# Side-chain swaps in a minibinder against a DUF1697 domain-containing protein

The target was a DUF1697 domain-containing protein, and the sequence used may cover just one of its domains. Its binding site combined a glycine-rich loop, neighbouring polar loops, and a partly hydrophobic surface of strands and helices.

Target sequence: MVYVAWLRGINVGGKGMISMAALKKMFERLGFGDVRTYINSGNVIFTTRAVSPAPLAKRIEDGIGEDFGFPVKVVLRTRDDMVALLKALPKTWQHDQRAQCNVMFLSREIDAPSILSALPSNPSVETVRYTPGAVLWRIDRSQVTRSRMTRIVGTAIYKNMTIRNANTVRRVHALMDDVKGA

Starting minibinder, 63 residues: MSELFKKFVEAMPDEEKKILLKFRKKIEKKLEKYMKENPEQDSLEDIASFLKKQVEEYGGKEK

Folding the sequences together gives this model.
């Protein structure tokens, strides 16, 4: 089964520093196959026979703690999970020079449609959509100073989100698709 | 970037706001370097994450 691990909050502002080479070696030490990292935000594609995401995430989190000495929350998605996510993401929602578009992966603790009512979004300038496992968010770059989503910083909801831009998400999915036996 | 920096500062609790303003020039310089080195991390959330980490770092130095 092909997975991606989305690591939360590593390599940010000189904090939580993990080299991608060391991260790859740690995943290989855990017995995972076809290990590939994509960019410094900690996006790790791998293969395993394991089908239960919660025990698998625990193993990876424990490995990070052992090898790097600090806790990192890990969100796991299968290739099929990423296909379903990308079906829900409008094709016109792009992270590019015109717009910012993020996928906010939800921990199981907060994963419900009701999460939208807890978000401080400004509907006159930004759009949020729920899909199982994630909140999809978009704003025109010309309107970013009017966003209210900046207010989630430091909230309990934010601590249970792992956020990537849509360009990263689409590229990681393409790399997952290239894994032989996919 | 200065306008977005002010927006995030205004959204933060008073103690965090004080830290960001006290070390503003250092933090803005680090943010510019960080974004240059990490061009895929240019969203509002990437900036927010970066500033929260700076509050943690400089908050320890303030005390």
């Amino acid at each position: 089964m092909v997975y991606v691990a989305w690591l939360r909050g590593i390599n940010v502002g000189g904090k939580g520093m993990i080299s991608m080479a060391a991260l790859k070696k740690m995943f290989e030490r855990l017995g995972f196959g076809d290990v590939r990292t994509y960019i410094n935000s900690g996006n790790v594609i791998f293969t395993t026979r394991a089908v239960s995401p919660a025990p698998l995430a625990k193993r990876i989190e424990d490995g990070i703690g052992e090898d790097f000495g600090f806790p990192v929350k890990v969100v796991l998605r299968t290739r099929d999970d990423m296909v379903a996510l990308l079906k829900a993401l409008p094709k016109t929602w792009q992270h590019d020079q015109r717009a910012q578009c993020n996928v906010m992966f939800l921990s199981r603790e907060i994963d419900a449609p009701s999460i939208l009512s807890a978000l401080p979004s400004n509907p006159s300038v930004e759009t949020v959509r729920y899909t199982p496992g994630a909140v999809l968010w978009r704003i025109d770059r010309s309107q970013v100073t009017r966003s209210r989503m900046t207010r989630i910083v430091g909230t309990a909801i934010y601590k249970n989100m792992t956020i990537r831009n849509a360009n990263t998400v689409r590229r990681v999915h393409a790399l997952m698709d290239d894994v032989k036996g996919a | 970037m200065s306008e977005l920096f002010k927006k995030f500062v205004e959204a933060m609790p008073d103690e965090e706001k004080k830290i960001l303003l006290k070390f503003r020039k250092k933090i803005e310089k680090k943010l510019e370097k960080y974004m240059k080195e990490n061009p895929e991390q240019d969203s509002l959330e990437d900036i927010a994450s970066f500033l929260k980490k700076q509050v943690e770092e400089y908050g320890g130095k303030e005390k």

The starting binder met the target mainly through helix 1, helix 3 and the loop leading into helix 3. Each variant was made from the best design so far, called the reference, and compared with it. All structures and effects on binding were computed, and none was measured.

## D42L and E57N

Binder Asp42, in the loop before helix 3, made a hydrogen bond to target His95 and a salt bridge with target Arg141. Binder Glu57, in helix 3, only grazed target Lys15. With these swapped to leucine and asparagine, computed binding went down, and the starting design remained the reference.

The variant could not be placed reliably on the target. Leucine can form neither of the aspartate's polar interactions, a plausible cause, although the two swaps were not separated.

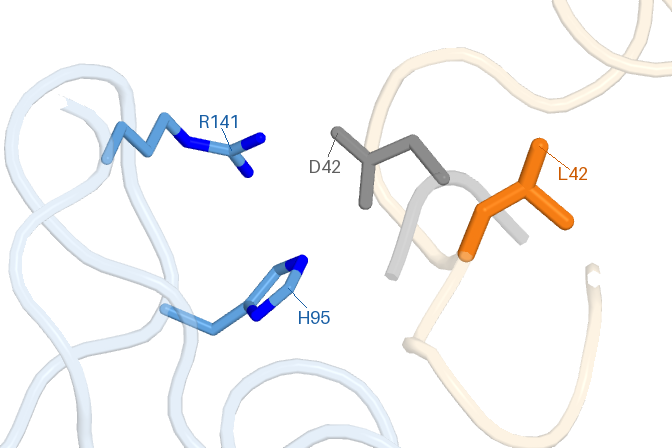
D42L, with the old side chain in gray, the new one in orange, and target His95 and Arg141 in blue. Only one of the repeated predictions is pictured each time, with dashes for its possible hydrogen bonds; some don't hold up in repeat predictions, and the text doesn't count them.

## L44F

Binder Leu44, in helix 3, rested against target Trp137, Val144 and Thr150, and its backbone hydrogen-bonded to target Gln100. A swap to phenylalanine left predicted affinity about the same and was not kept.

The binder shifted, with the ring lying against target Met104, Trp137, Met149 and Thr150. Binder Asp42 and Ser43 gained hydrogen bonds to target Asn165 and the Ile163 backbone, respectively, while binder Lys52 left target Val153. This surface seemed to accept a larger hydrophobic group by trading some contacts for others.

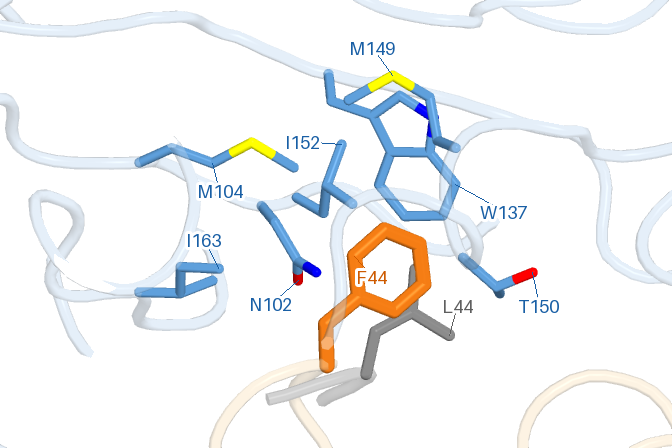
L44F among target residues including Met104, Trp137, Met149 and Thr150.

## K7R and D42S

Binder Lys7, in helix 1, lay against target Thr145 and hydrogen-bonded to its backbone. It became arginine, while binder Asp42, the partner of target His95 and Arg141, became serine. The predicted effect was negative, and the pair was dropped.

No dependable model of the complex emerged. Arginine preserves the lysine's charge, whereas serine gives up the salt bridge, making D42S the likelier but unproven cause.

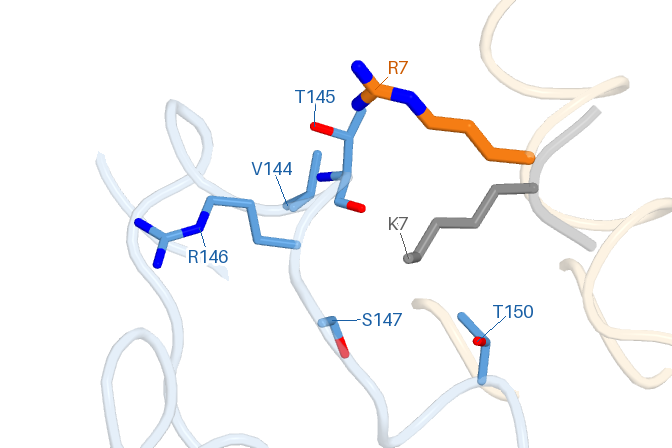
K7R beside the target stretch from Val144 to Ser147, and Thr150.

## D42E

This swap lengthened binder Asp42 by one methylene while retaining the acidic group that engaged target His95 and Arg141. It was expected to reduce affinity, so aspartate stayed.

The bound position was again uncertain. Negative charge alone was apparently insufficient. Together with the leucine and serine variants, this suggested that the site needed a carboxylate at the shorter reach of aspartate.

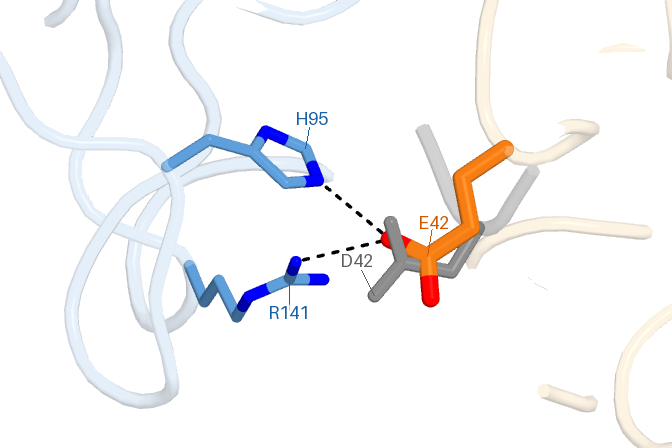
D42E with target His95 and Arg141.

## Q41R

Binder Gln41, in the same loop, made only slight contact with target Ser41. When it was replaced by arginine, computed binding went up sharply, and the variant became the reference.

Arg41 formed a hydrogen bond to target Asn40. Its long side chain ends in a guanidinium group rich in hydrogen-bond donors, which probably let it reach acceptors that glutamine had left unused.

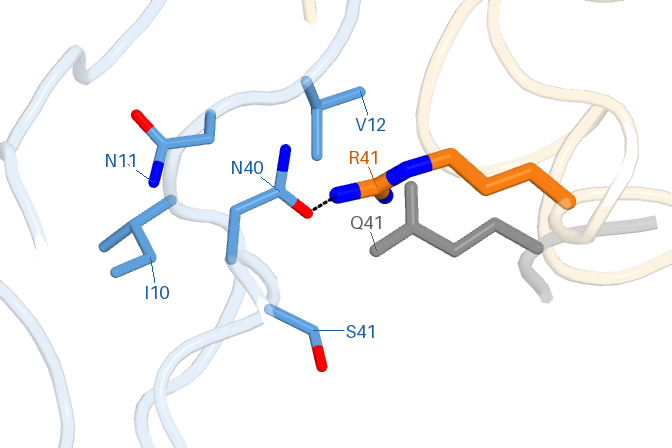
Q41R near target Ile10, Asn11, Val12, Asn40 and Ser41.

## L4D and R41E

Acidic residues replaced binder Leu4, which sat in helix 1 without a lasting target contact, and binder Arg41, which bonded to target Asn40. The predicted effect was strongly negative, and neither swap was retained.

Asp4 also stayed clear of the target. Glu41 lay against target Ile39 and Ser41 and hydrogen-bonded to the latter, but the Asn40 bond was gone. A carboxylate cannot stand in for arginine as a donor, which may explain the loss. Aspartate could also have destabilized helix 1.

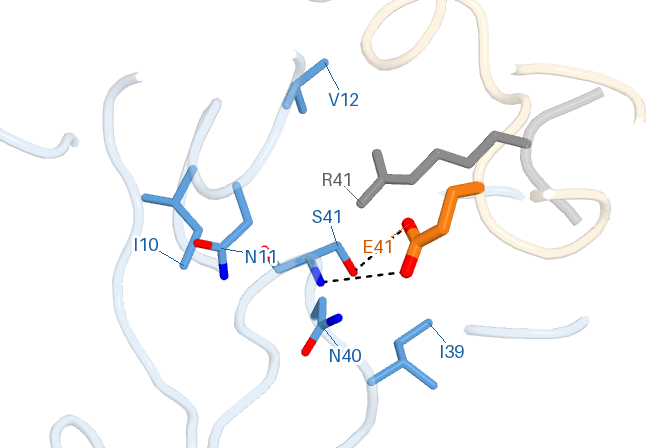
R41E with the target loops spanning Ile10 to Val12 and Ile39 to Ser41.

## S43D and E57D

In the reference, binder loop residue Ser43 only brushed target His95, Gln100 and Asn102, and binder Glu57 was at the fringe of target Lys15. Changing both to aspartate was expected to reduce affinity, and the reference stood.

Asp43 settled against target Ile163, Arg164 and Asn165, while Asp57 had no persistent contact. Asp43 formed no salt bridge, so it may have paid to shed water without compensation, but the contacts gave no clear explanation.

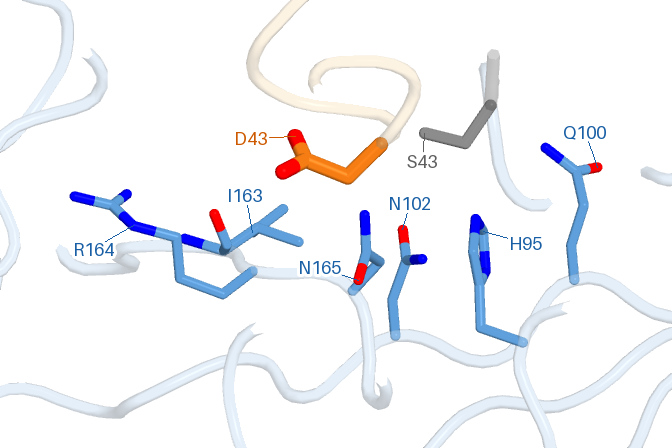
S43D with target His95, Gln100, Asn102 and Ile163 to Asn165.

## A11S and F50K

Binder Ala11, in helix 1, sat against target Arg151, and binder Phe50, in helix 3, against target Gly13. They were swapped to serine and lysine. Computed binding went down, and both swaps were discarded.

Ser11 hydrogen-bonded to target Thr150, and Lys50 touched target Val12 and bonded to its backbone. Binder Leu44 also gained contacts with target Ile152, Tyr158 and Ile163. These gains did not explain the result. Possibly the new hydrogen bonds, which compete with water, were worth less than the nonpolar packing they replaced.

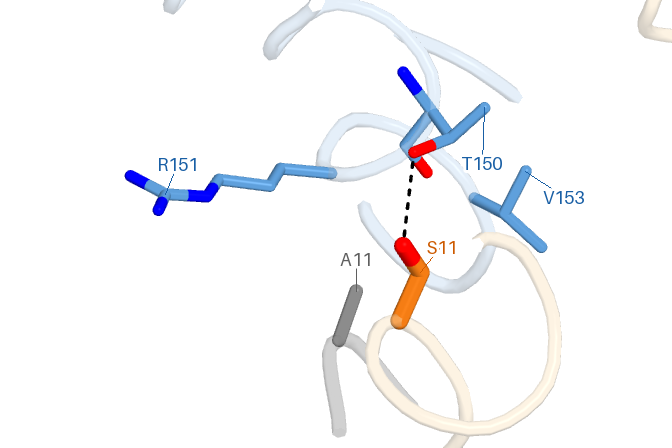
A11S next to target Thr150, Arg151 and Val153.

## E3D and R41V

Binder Glu3, which touched target Thr145 from helix 1, was shortened to aspartate, and binder Arg41, the partner of target Asn40, became valine. The pair was expected to reduce affinity greatly and was not carried forward.

The modelled placement was too uncertain to interpret. Valine is short and has no side-chain donor, so losing the arginine's hydrogen bond was a likely cause, though E3D may have contributed.

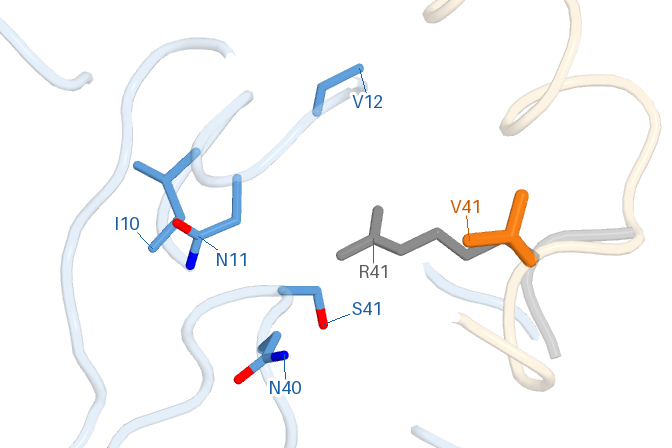
R41V alongside target Ile10 to Val12, Asn40 and Ser41.

## E40F

Binder loop residue Glu40 had only marginal contact with target Asn165 in the reference. With phenylalanine in its place, computed binding fell steeply, so glutamate was retained.

There was no trustworthy bound structure, and so faint an original contact did not account for the loss. A bulky aromatic ring may have disturbed the loop or suited its polar surroundings poorly.

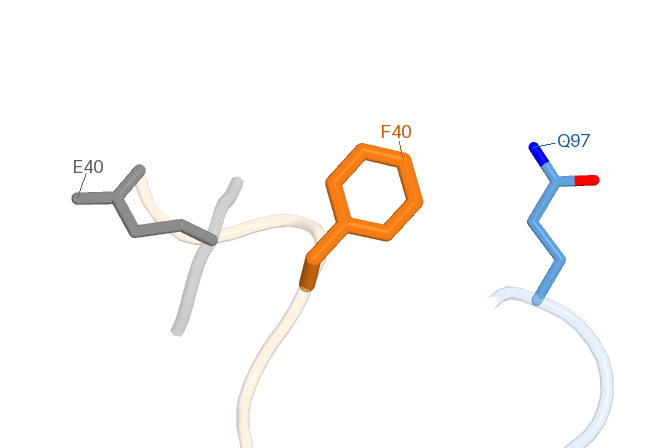
E40F shown with target Gln97.

## Y34F and L44I

Binder Tyr34, in helix 2, lay over target Val12 and Gly13 and was changed to phenylalanine. Binder Leu44, still against target Trp137, Val144 and Thr150, became isoleucine. The predicted effect was positive, and both swaps joined Q41R in the new reference.

Phe34 stayed on target Val12, while Ile44 met target Met149 and Ile163. Binder Ala11 gained a backbone hydrogen bond with target Gly154, and binder Ser49 reached target Gly9. Isoleucine's different branching may have seated helix 3 better, but its effect could not be separated from removal of the tyrosine hydroxyl.

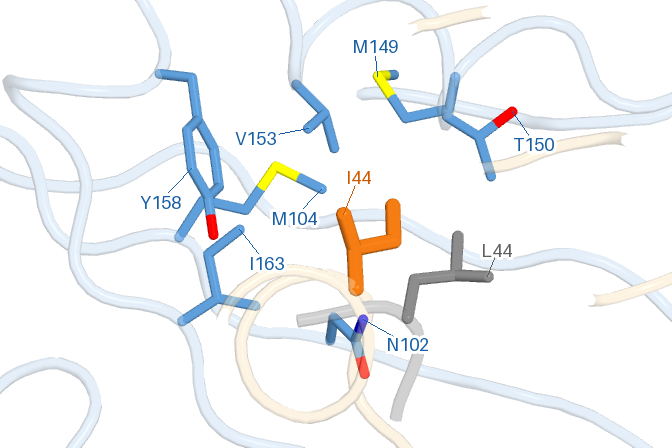
L44I among target residues including Met104, Met149, Val153 and Ile163.

## M12Q and I44R

Binder Met12, in the loop after helix 1, contacted target Val153, and binder Ile44 contacted target Met149 and Ile163. Swapping them to glutamine and arginine had a strongly negative predicted effect, and the reference was unchanged.

The binder shifted. Gln12 had no stable contact, and Arg44 lay against target Val144 and Thr150, bonding to the Val144 backbone. Binder Phe8 and Ala11 lost their packing in the region of target Thr150, Arg151 and Val153. Polar groups probably suited this largely hydrophobic patch poorly, although either swap could have dominated.

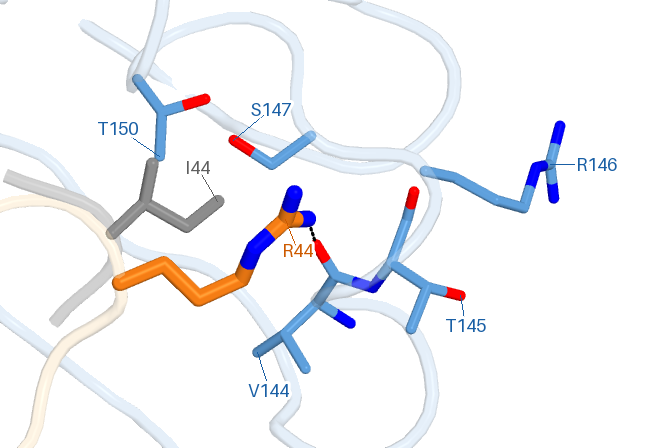
I44R by target Val144 to Ser147 and Thr150.

## R41H and S49W

Binder Arg41 now hydrogen-bonded to target Asn40 and the backbones of Ile10 and Asn11, and binder Ser49, in helix 3, fitted against target Gly9 and Val12. They became histidine and tryptophan. Computed binding dropped by a large margin, and the variant was set aside.

No reliable binding arrangement was found. Histidine lacks arginine's reach, and tryptophan may have been too large to sit against the glycine-rich loop. Either could explain the result.

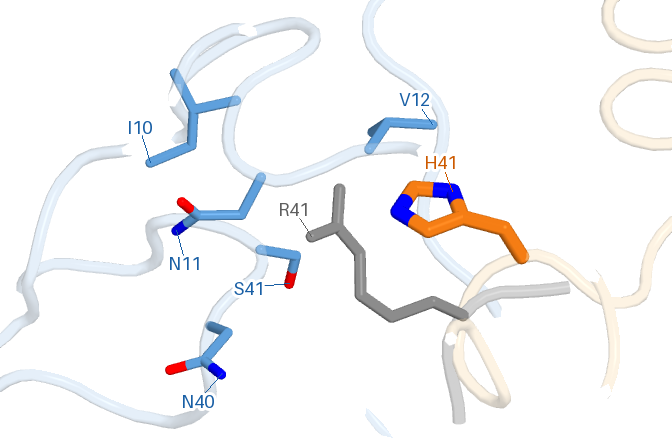
R41H with target Ile10, Asn11, Val12, Asn40 and Ser41.

## K7R and E28D

Binder Lys7, which bonded to the backbones of target Thr145 and Ser147, became arginine. Binder Glu28, in helix 2 with no sustained target contact, became aspartate. Together they were expected to enhance affinity, and this variant became the reference.

Arg7 lay against target Val144 and bonded to its backbone. Binder Asp42 gained packing with target His95, and binder Ser43 bonded to the target Ile163 backbone, while binder Ala11 lost its bond to target Gly154. K7R was the likelier contributor because it sat at the interface, but it was never tested alone. In its earlier pairing, D42S may have masked a benefit.

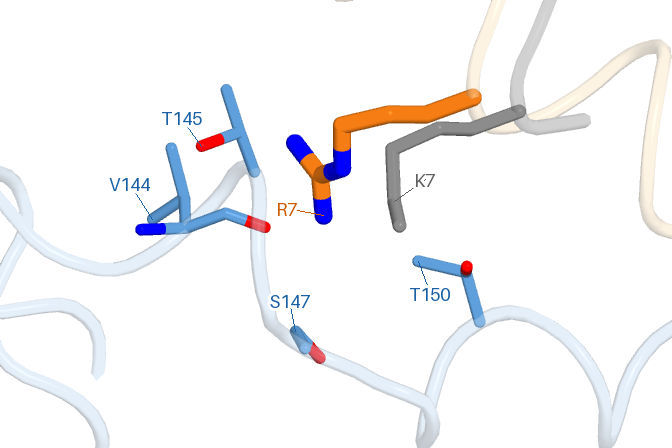
K7R with target Val144, Thr145, Ser147 and Thr150.

## E45D and E57I

Binder Glu45, in helix 3, formed a salt bridge with target Arg164, bonded to the backbones of target Gly9 and Ile163, and also touched target Arg8 and Thr162. Binder Glu57 skimmed target Gly14 and Lys15. With aspartate and isoleucine in their places, the predicted effect was roughly neutral, and the reference was kept.

Asp45 lost the salt bridge and the Gly9 bond, but kept the Ile163 bond and added one to target Tyr158. Ile57 hardly met the target. Binder Glu40 gained a salt bridge with target Arg171, while binder Lys53 lost its bond to the target Lys15 backbone. Gains and losses seemed to cancel.

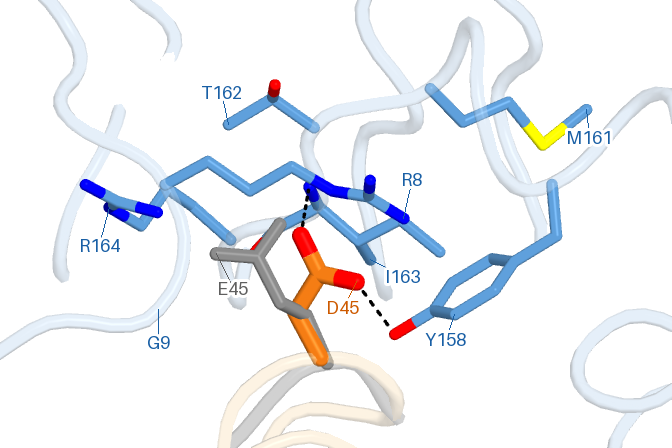
E45D among target Arg8, Gly9, Tyr158 and Met161 to Arg164.

## The final design and what the predictions favored

The best design carried K7R, E28D, Y34F, Q41R and L44I. Its computed binding was far above that of the start, and its interface was modelled with confidence.

Final sequence: MSELFKRFVEAMPDEEKKILLKFRKKIDKKLEKFMKENPERDSIEDIASFLKKQVEEYGGKEK

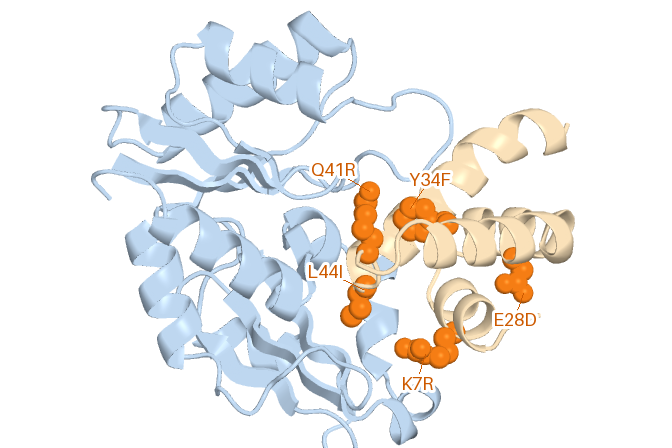
The whole final complex, with the target in pale blue, the binder in pale orange and side chains that differ from the start as orange spheres.

The clearest preferences lay in the binder loop before helix 3. The predictions favored arginine at position 41, as a long donor to target Asn40 and the Ile10 and Asn11 backbones. They favored aspartate at 42, facing target His95 and Arg141, and glutamate over an aromatic ring at 40. Small, neutral Ser43 suited the strand at target Ile163, though that evidence came from paired swaps.

Binder position 44 was best served by a hydrophobic side chain, finally isoleucine against target Trp137 and Ile163, while position 45 appeared to accept either acidic residue. Around this centre, binder Phe8, Ala11 and Met12 covered target Thr150, Arg151 and Val153, binder Phe34 and Phe50 met target Val12, and binder Arg7 offered a donor to the target Val144 backbone.

The predictions argued against replacing Arg41 or Asp42, even conservatively. Paired swaps also suggested avoiding charge at binder positions 43 and 44, polar residues at 11, 12 and 50, and bulk at 49. Overall, they favored a precisely fitted polar loop flanked by nonpolar packing, and extra hydrogen bonds alone did not ensure better computed binding.